The target was a bacteriocin-protection protein of the YdeI/OmpD-associated family from Actinomyces, or possibly one domain of it.

Target sequence: MSNEQTGIPAELAEALSGNETAEKIFAALPSSHQNEYLRWIGEAKRAETRQRRAAKAVEMLVDKHG

The binder was an antibody Fv, numbered here sequentially along each chain.

Starting sequence: VH: QVQLVQSGAEVKKPGSSVKVSCKASGGRIRDFRISWVRQAPGQGLEWMGWIIPFMDLTNYAQKFQGRVIITADESSNTAYMELNSLKSEDTAVYYCAKVLDEYYYSGGYYGTYALDIWGQGTMVTVSS VL: DIVLTQTPLSLPVSLGDQASISCRSSQSLLYNDIYNSLHWYLQKPGQSPKLLIYKGSDRFSGVPDRFSGSGSGTDFTLKISRVEAEDLGVYFCSQNDLDDEITFGAGTKLELK

Folding the sequences together gives this model.
Amino acid sequence: MSNEQTGIPAELAEALSGNETAEKIFAALPSSHQNEYLRWIGEAKRAETRQRRAAKAVEMLVDKHG
Amino acid sequence: QVQLVQSGAEVKKPGSSVKVSCKASGGRIRDFRISWVRQAPGQGLEWMGWIIPFMDLTNYAQKFQGRVIITADESSNTAYMELNSLKSEDTAVYYCAKVLDEYYYSGGYYGTYALDIWGQGTMVTVSS
Amino acid sequence: DIVLTQTPLSLPVSLGDQASISCRSSQSLLYNDIYNSLHWYLQKPGQSPKLLIYKGSDRFSGVPDRFSGSGSGTDFTLKISRVEAEDLGVYFCSQNDLDDEITFGAGTKLELK
Repeated sequence: MSNEQTGIPAELAEALSGNETAEKIFAALPSSHQNEYLRWIGEAKRAETRQRRAAKAVEMLVDKHG
Repeated sequence: QVQLVQSGAEVKKPGSSVKVSCKASGGRIRDFRISWVRQAPGQGLEWMGWIIPFMDLTNYAQKFQGRVIITADESSNTAYMELNSLKSEDTAVYYCAKVLDEYYYSGGYYGTYALDIWGQGTMVTVSS
Repeated sequence: DIVLTQTPLSLPVSLGDQASISCRSSQSLLYNDIYNSLHWYLQKPGQSPKLLIYKGSDRFSGVPDRFSGSGSGTDFTLKISRVEAEDLGVYFCSQNDLDDEITFGAGTKLELK
């Protein structure tokens, strides 16, 4: 069932939209690796935490794969 | 069944460093989230930080920021905690512990951060 | 910073007694009226802590049903309906409401009279 609008937390979607390099890297990851970022960001209870994690994820994507 | 086995007791002088290992079996360290917790003699538990090894991502308690380094090595299936600039107040048993991998769905996933599997502990004694 | 206050710090009992241990949080640990980010551990003498109760009331796998957790928000209770020798030790509550940190209460020592 596709029960999520995008399947990506809003905070991650916004962070990726602001960094074309990270967005391309993320889209090219295997689904298992994408899911680890989604899980880590989406499991945070506080929006502020999800925002910090999304920003960090963008940084990590560029640093590890850029 | 997952197990965490830690390195042996250490005696250190003030100003030195210690690096405690935490070897996982029954699962891959990269799939775990590992916290480090210490307990001074006769005292309570004090959280130091955690790592998500797959992401090589760490978070440290403010008290230990700048002195603690938590790492993981997938090839040896081992997590490490290094504490620098040791003081006598750092004398404690140091534990590694795995975060319980359970989610609650309510518009998302929620980590509990309960610690379900603990290592046996490593006594670190800092004396002059 | 969230502070967890446990009471009592020491609880002398006889085997077979009912025991009750309190954990009070300086801030609510309830998320979205569903999830309490509070957990209970037992540390037996000479051993590592072991998880007993998580999310305020859920018994961890293998934990006997004489252990029960209750409460929500700021006030939480761990009860043991009938204390056995294997239950002796120090009980800790913990919280992770801020997502990026874990804190522990000071502990409650359950010991024989």

The target site comprised a helical stretch bearing Ser32, His33, Glu36, Tyr37, Arg39, Trp40 and Glu43, a loop from Ala44 to Arg46, and further helical residues from Thr49 to Lys64. Initially, the heavy chain lay against the first stretch and reached target Arg53 and Met60, while the light chain gathered around the loop. All structures and effects on binding were computed, not measured.

The first design, heavy-chain Y109F plus light-chain D99A, was predicted to be neutral. Heavy-chain position 109 lost its backbone hydrogen bond with target Glu43, and light-chain Ala99 gave up the aspartate's contacts with target Lys45 and Thr49. The pose shifted, and new contacts with target His33, Asn35 and Glu36 may have compensated.

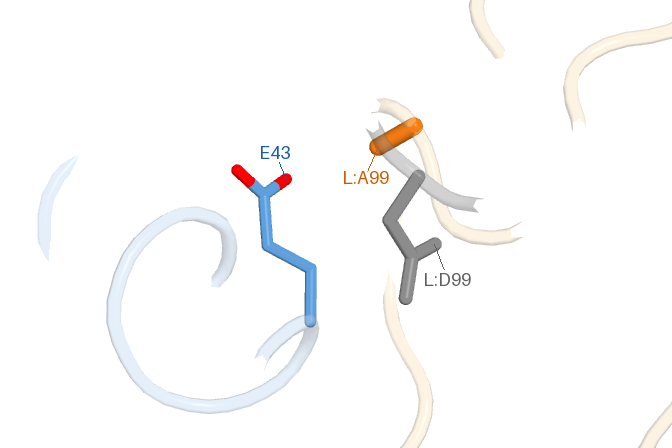
Light-chain D99A near target Glu43, with the old binder overlaid on the new pose, the old side chain gray, the new one orange and target residues blue. In every panel, a dashed line is a polar contact in that particular model; the description keeps to bonds found in a majority of the models.

Heavy-chain Y105T+Y113I was also predicted to be harmless. Heavy-chain Tyr105 had only grazed the target, but Tyr113 had hydrogen-bonded to target Glu43 and Arg53, which an isoleucine side chain cannot do. The binder again moved and packed elsewhere, suggesting that these bonds were replaceable.

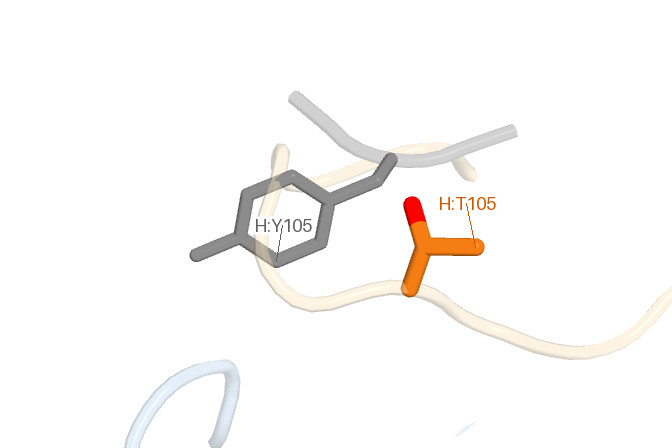
Heavy-chain Y105T, with the old binder overlaid on the new pose and no target residue near enough to draw.

Heavy-chain D31E+L57F+G111K plus light-chain D99N gave a poorer predicted binder, which could not be placed reliably. In the parent sequence, heavy-chain Leu57 had rested on target Trp40 and heavy-chain Gly111 had bonded backbone to backbone with target Glu43. Larger side chains may have crowded these close approaches, although no one substitution could be blamed.

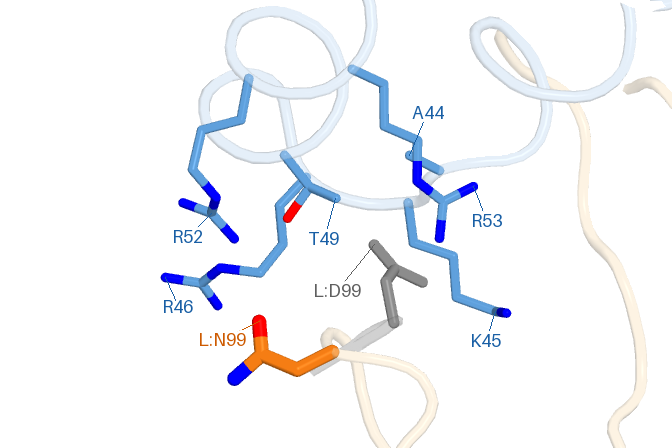
Light-chain D99N with target Ala44, Lys45, Arg46, Thr49, Arg52 and Arg53.

Heavy-chain I52F+Y110Q was predicted to be deleterious and likewise left the pose uncertain. Heavy-chain Ile52 had lightly touched target Trp40, and Tyr110 had packed against target Lys45. Either added bulk beside the tryptophan or removal of the ring could have been responsible.

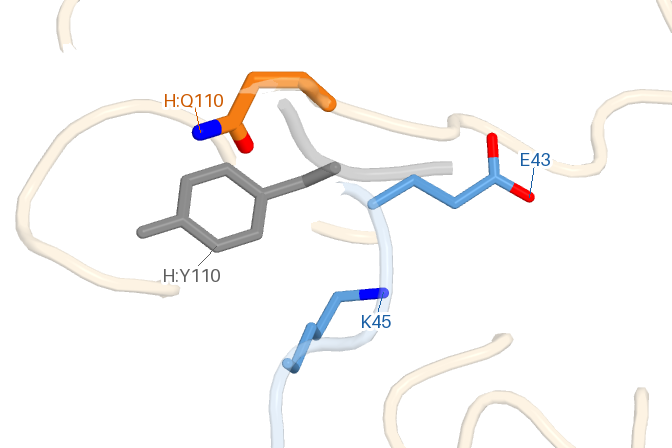
Heavy-chain Y110Q with target Glu43 and Lys45.

Heavy-chain F54L+G107Y plus light-chain Y31F+S37F was a better predicted binder and became the parent sequence. Heavy-chain Leu54 kept the packing on target His33 and Glu36 and added Ser32, while heavy-chain position 107 remained out of steady contact. Light-chain positions 31 and 37 lost their hydrogen bonds to target Lys45, but both phenylalanines packed against it. Rings can suit the long hydrocarbon stem of lysine, though their contribution was not isolated.

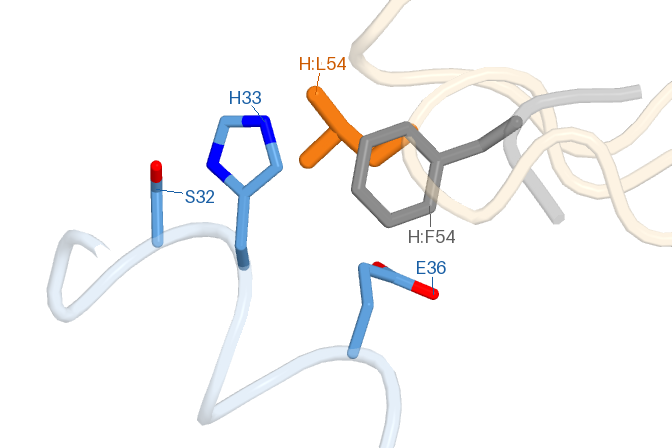
Heavy-chain F54L with target Ser32, His33 and Glu36.

Heavy-chain M55L+D101S plus light-chain F37L+D99K was predicted to be harmful. Heavy-chain Leu55 lacked the methionine's contacts with target Trp40, Met60 and Lys64, and Ser101 lost the salt bridge to target Arg39. Both light-chain positions disengaged as the pose shifted. Light-chain Asp99 had bonded extensively with the target loop, so a lysine there may have been repelled by nearby Lys45, Arg46 and Arg53.

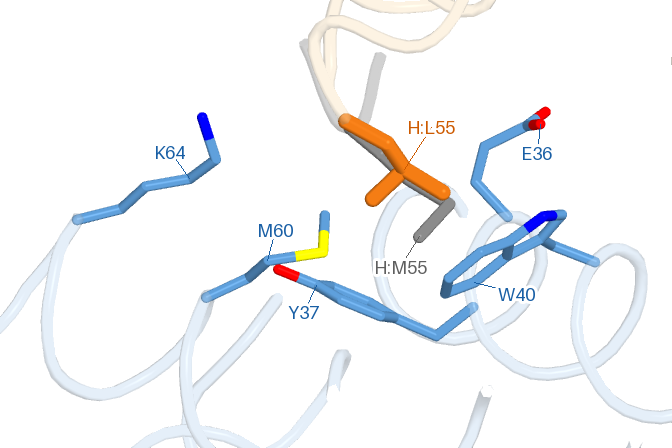
Heavy-chain M55L with target Glu36, Tyr37, Trp40, Met60 and Lys64.

With heavy-chain R30G+L57Q, the design was a poorer predicted binder. Heavy-chain Arg30 had merely brushed target Ser32 and His33, and Gln57 still packed on target Trp40 and Met60 as leucine had. The contacts thus explained little, although a polar amide may fit this nonpolar patch less well.

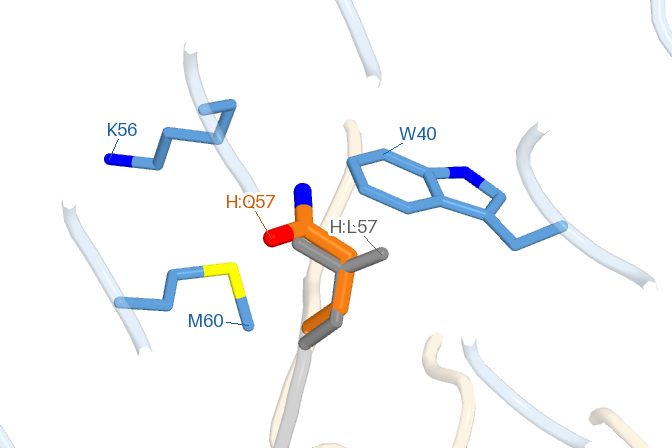
Heavy-chain L57Q with target Trp40, Lys56 and Met60.

Heavy-chain G108S plus light-chain F37S was predicted to be neutral. Heavy-chain position 108 made no steady contact either way, and the restored light-chain Ser37 only skimmed target Lys45, where phenylalanine had packed. That ring therefore appeared dispensable in this setting, but the parent sequence was retained.

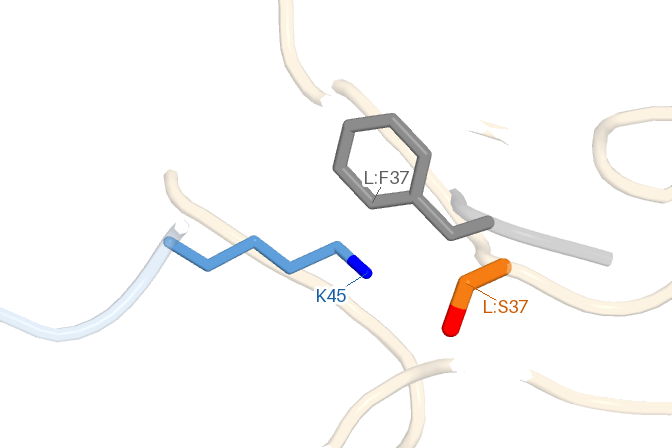
Light-chain F37S with target Lys45.

Heavy-chain M55F+Y113R was predicted to be deleterious, and no dependable pose emerged. A rigid ring may not have fitted where flexible heavy-chain Met55 had lain against target Tyr37, Trp40 and Met60. Alternatively, heavy-chain Arg113 may have been repelled by target Arg53, a former hydrogen-bond partner of the tyrosine.

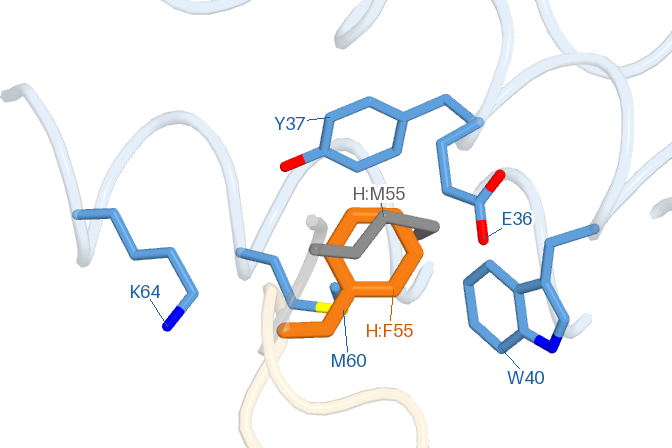
Heavy-chain M55F with target Glu36, Tyr37, Trp40, Met60 and Lys64.

Heavy-chain M55L+Y109D produced a far better predicted binder and was carried forward. Heavy-chain Leu55 packed on target His33, Glu36 and Tyr37, giving up Trp40, Met60 and Lys64. Heavy-chain Asp109 only grazed target Gly42 and Glu43, whereas the tyrosine had packed on Arg39 and formed a backbone bond with Glu43. These contacts did not account for so large a gain, and the earlier, poorer design containing M55L suggested that context mattered.

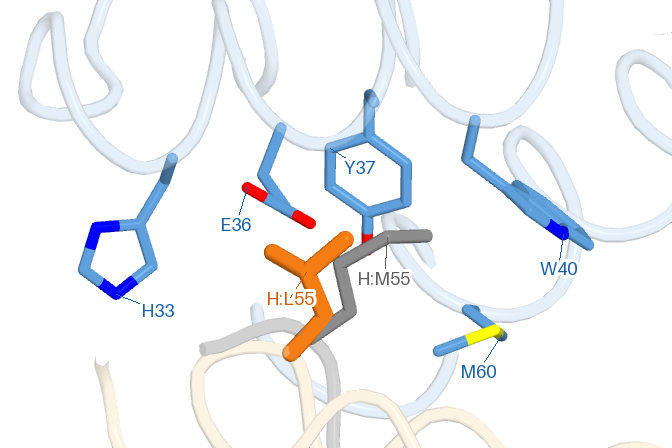
Heavy-chain M55L with target His33, Glu36, Tyr37, Trp40 and Met60.

Heavy-chain R33K+L55I+L57M plus light-chain F37E was predicted to be harmful. Heavy-chain Lys33 kept the salt bridge to target Glu43 but lost that to Glu36, Ile55 preserved the leucine's contacts, and Met57 additionally reached target Tyr37 and Lys56. Light-chain Glu37 gained a salt bridge to target Lys45. However, the pose shifted and light-chain Asn96 and Asp99 lost hydrogen bonds to that lysine, perhaps outweighing the gains.

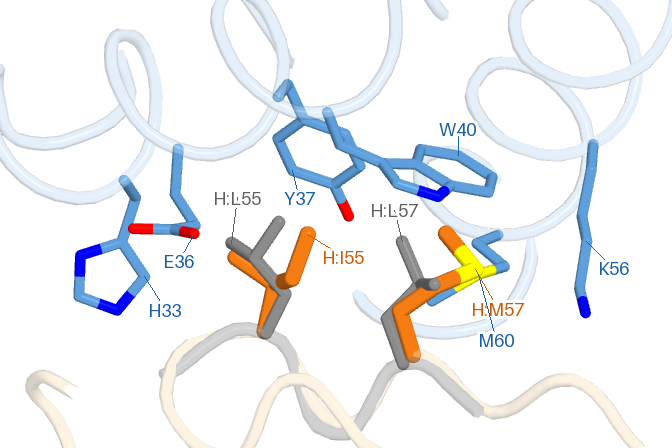
Heavy-chain L55I+L57M with target His33, Glu36, Tyr37, Trp40, Lys56 and Met60.

Heavy-chain D101R plus light-chain L98S was predicted to be beneficial and gave the next parent sequence. Heavy-chain Asp101 had by then been only in marginal contact with target Arg39, whereas arginine packed against it despite the like charge, as flat guanidinium groups sometimes do. Light-chain Ser98 lost a faint contact with target Arg46. The new packing may have helped, but the substitutions were not tested separately.

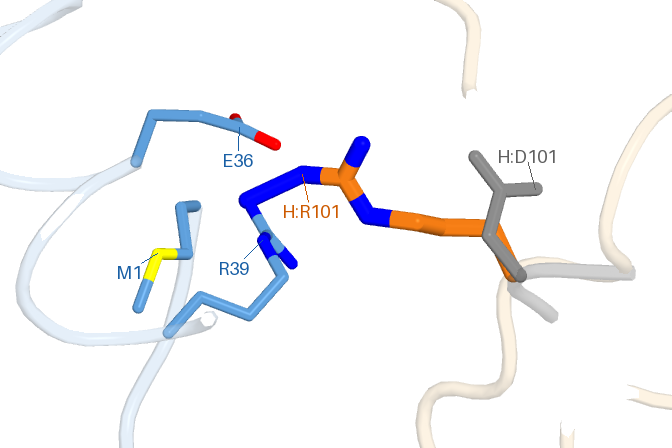
Heavy-chain D101R with target Met1, Glu36 and Arg39.

Heavy-chain G111Q plus light-chain D97F was predicted to be helpful and was also adopted. Heavy-chain Gln111 packed on target Glu43 and hydrogen-bonded to its backbone, where glycine had offered only a backbone bond. Light-chain Phe97 exchanged the aspartate's salt bridge and backbone bond with target Arg46 for packing on Lys45, while heavy-chain Tyr110 moved from that lysine to target Arg39. Closer packing may have repaid the lost polar contacts.

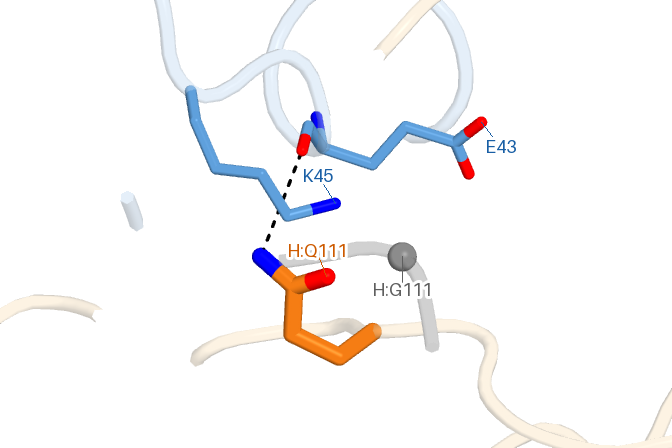
Heavy-chain G111Q with target Glu43 and Lys45.

A poorer predicted binder resulted from heavy-chain L55M+Y110H. Heavy-chain Met55 regained target Trp40 and Met60 but left His33. The smaller heavy-chain His110 kept the packing on target Arg39 but not on Glu43, and neighboring Gln111 lost its hydrogen bond. A looser hold on Glu43 was one plausible cause.

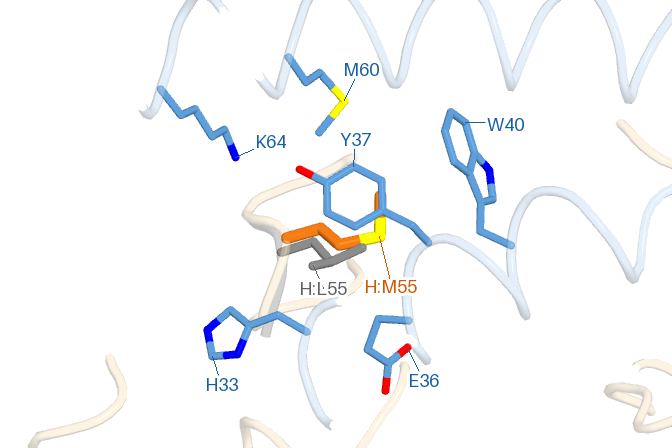
Heavy-chain L55M with target His33, Glu36, Tyr37, Trp40, Met60 and Lys64.

Light-chain F31W+N96V was predicted to be deleterious. Both positions kept their contacts with target Lys45, Trp31 by packing and Val96 through its backbone. Yet heavy-chain Tyr110 lost its packing on target Arg39 and Gln111 its bond to target Glu43, suggesting an indirect disturbance of the heavy-chain loop.

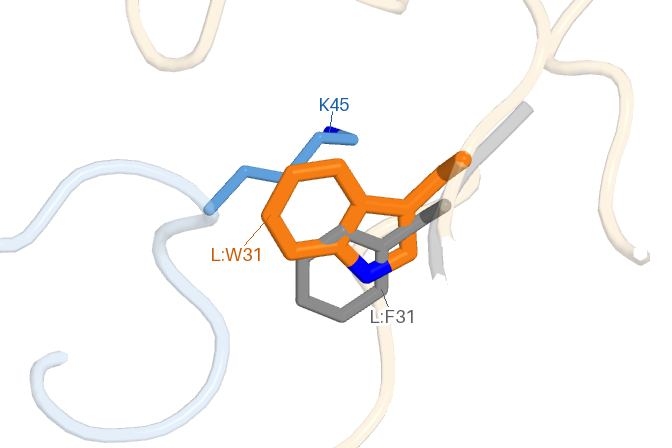
Light-chain F31W with target Lys45.

Heavy-chain L57V plus light-chain N96D was predicted to be harmful. Heavy-chain Val57 still packed on target Trp40 and Met60, and light-chain Asp96 kept the backbone bond to target Lys45. Elsewhere, heavy-chain Trp50, Leu55 and Tyr110 lost packing on target Trp40, His33 and Arg39, respectively, while other contacts formed. This reshuffling left the cause unclear.

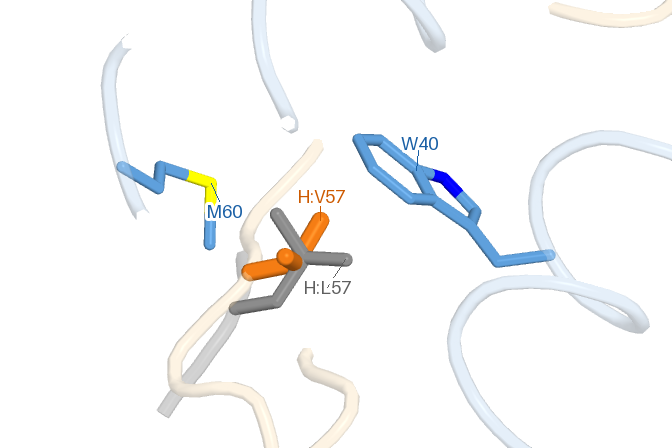
Heavy-chain L57V with target Trp40 and Met60.

The best design overall carried heavy-chain F54L+M55L+D101R+G107Y+Y109D+G111Q plus light-chain Y31F+S37F+D97F+L98S. It was a far better predicted binder than the starting sequence, with a confidently modelled interface.

Final sequence: VH: QVQLVQSGAEVKKPGSSVKVSCKASGGRIRDFRISWVRQAPGQGLEWMGWIIPLLDLTNYAQKFQGRVIITADESSNTAYMELNSLKSEDTAVYYCAKVLREYYYSYGDYQTYALDIWGQGTMVTVSS VL: DIVLTQTPLSLPVSLGDQASISCRSSQSLLFNDIYNFLHWYLQKPGQSPKLLIYKGSDRFSGVPDRFSGSGSGTDFTLKISRVEAEDLGVYFCSQNFSDDEITFGAGTKLELK

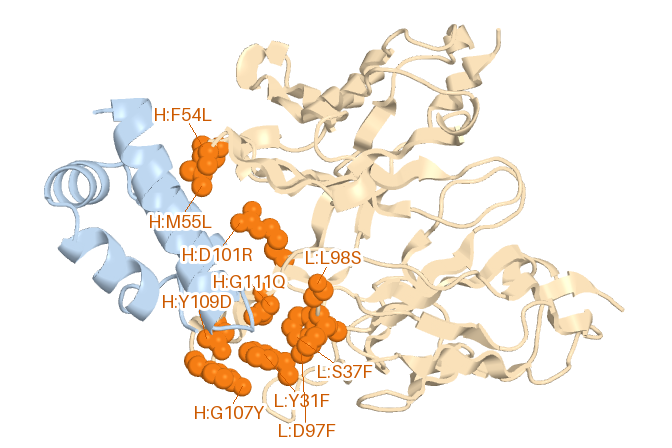
The final complex, with the target pale blue, the binder pale orange and side chains differing from the start as orange spheres.

On the helical face, the predictions favored nonpolar packing: heavy-chain Leu54 and Leu55 against target His33, Glu36 and their neighbors, and heavy-chain Trp50, Ile52 and Leu57 around target Trp40. Heavy-chain Arg33 and Arg101 formed salt bridges with target Glu43 and Glu36, respectively, while heavy-chain Tyr103 and Tyr110 covered target Arg39 and Gln111 held the Glu43 backbone. At the loop, the favored arrangement surrounded target Lys45 with light-chain phenylalanines at 31, 97 and, less critically, 37, and a backbone bond from light-chain Asn96. Light-chain Asp99 and Asp100 complemented this basic region, although a design with alanine at 99 was tolerated.

The predictions disfavored designs with phenylalanine at heavy-chain 52, 55 or 57, with other replacements of heavy-chain Leu57, Tyr110 or light-chain Asn96, or with positive charge at heavy-chain 113 or light-chain 99, near target Arg53. Because substitutions were always made in combination, these remained inferences. Overall, the predictions favored well-fitted packing around target Trp40, Glu43 and Lys45, with neighboring backbone hydrogen bonds kept intact.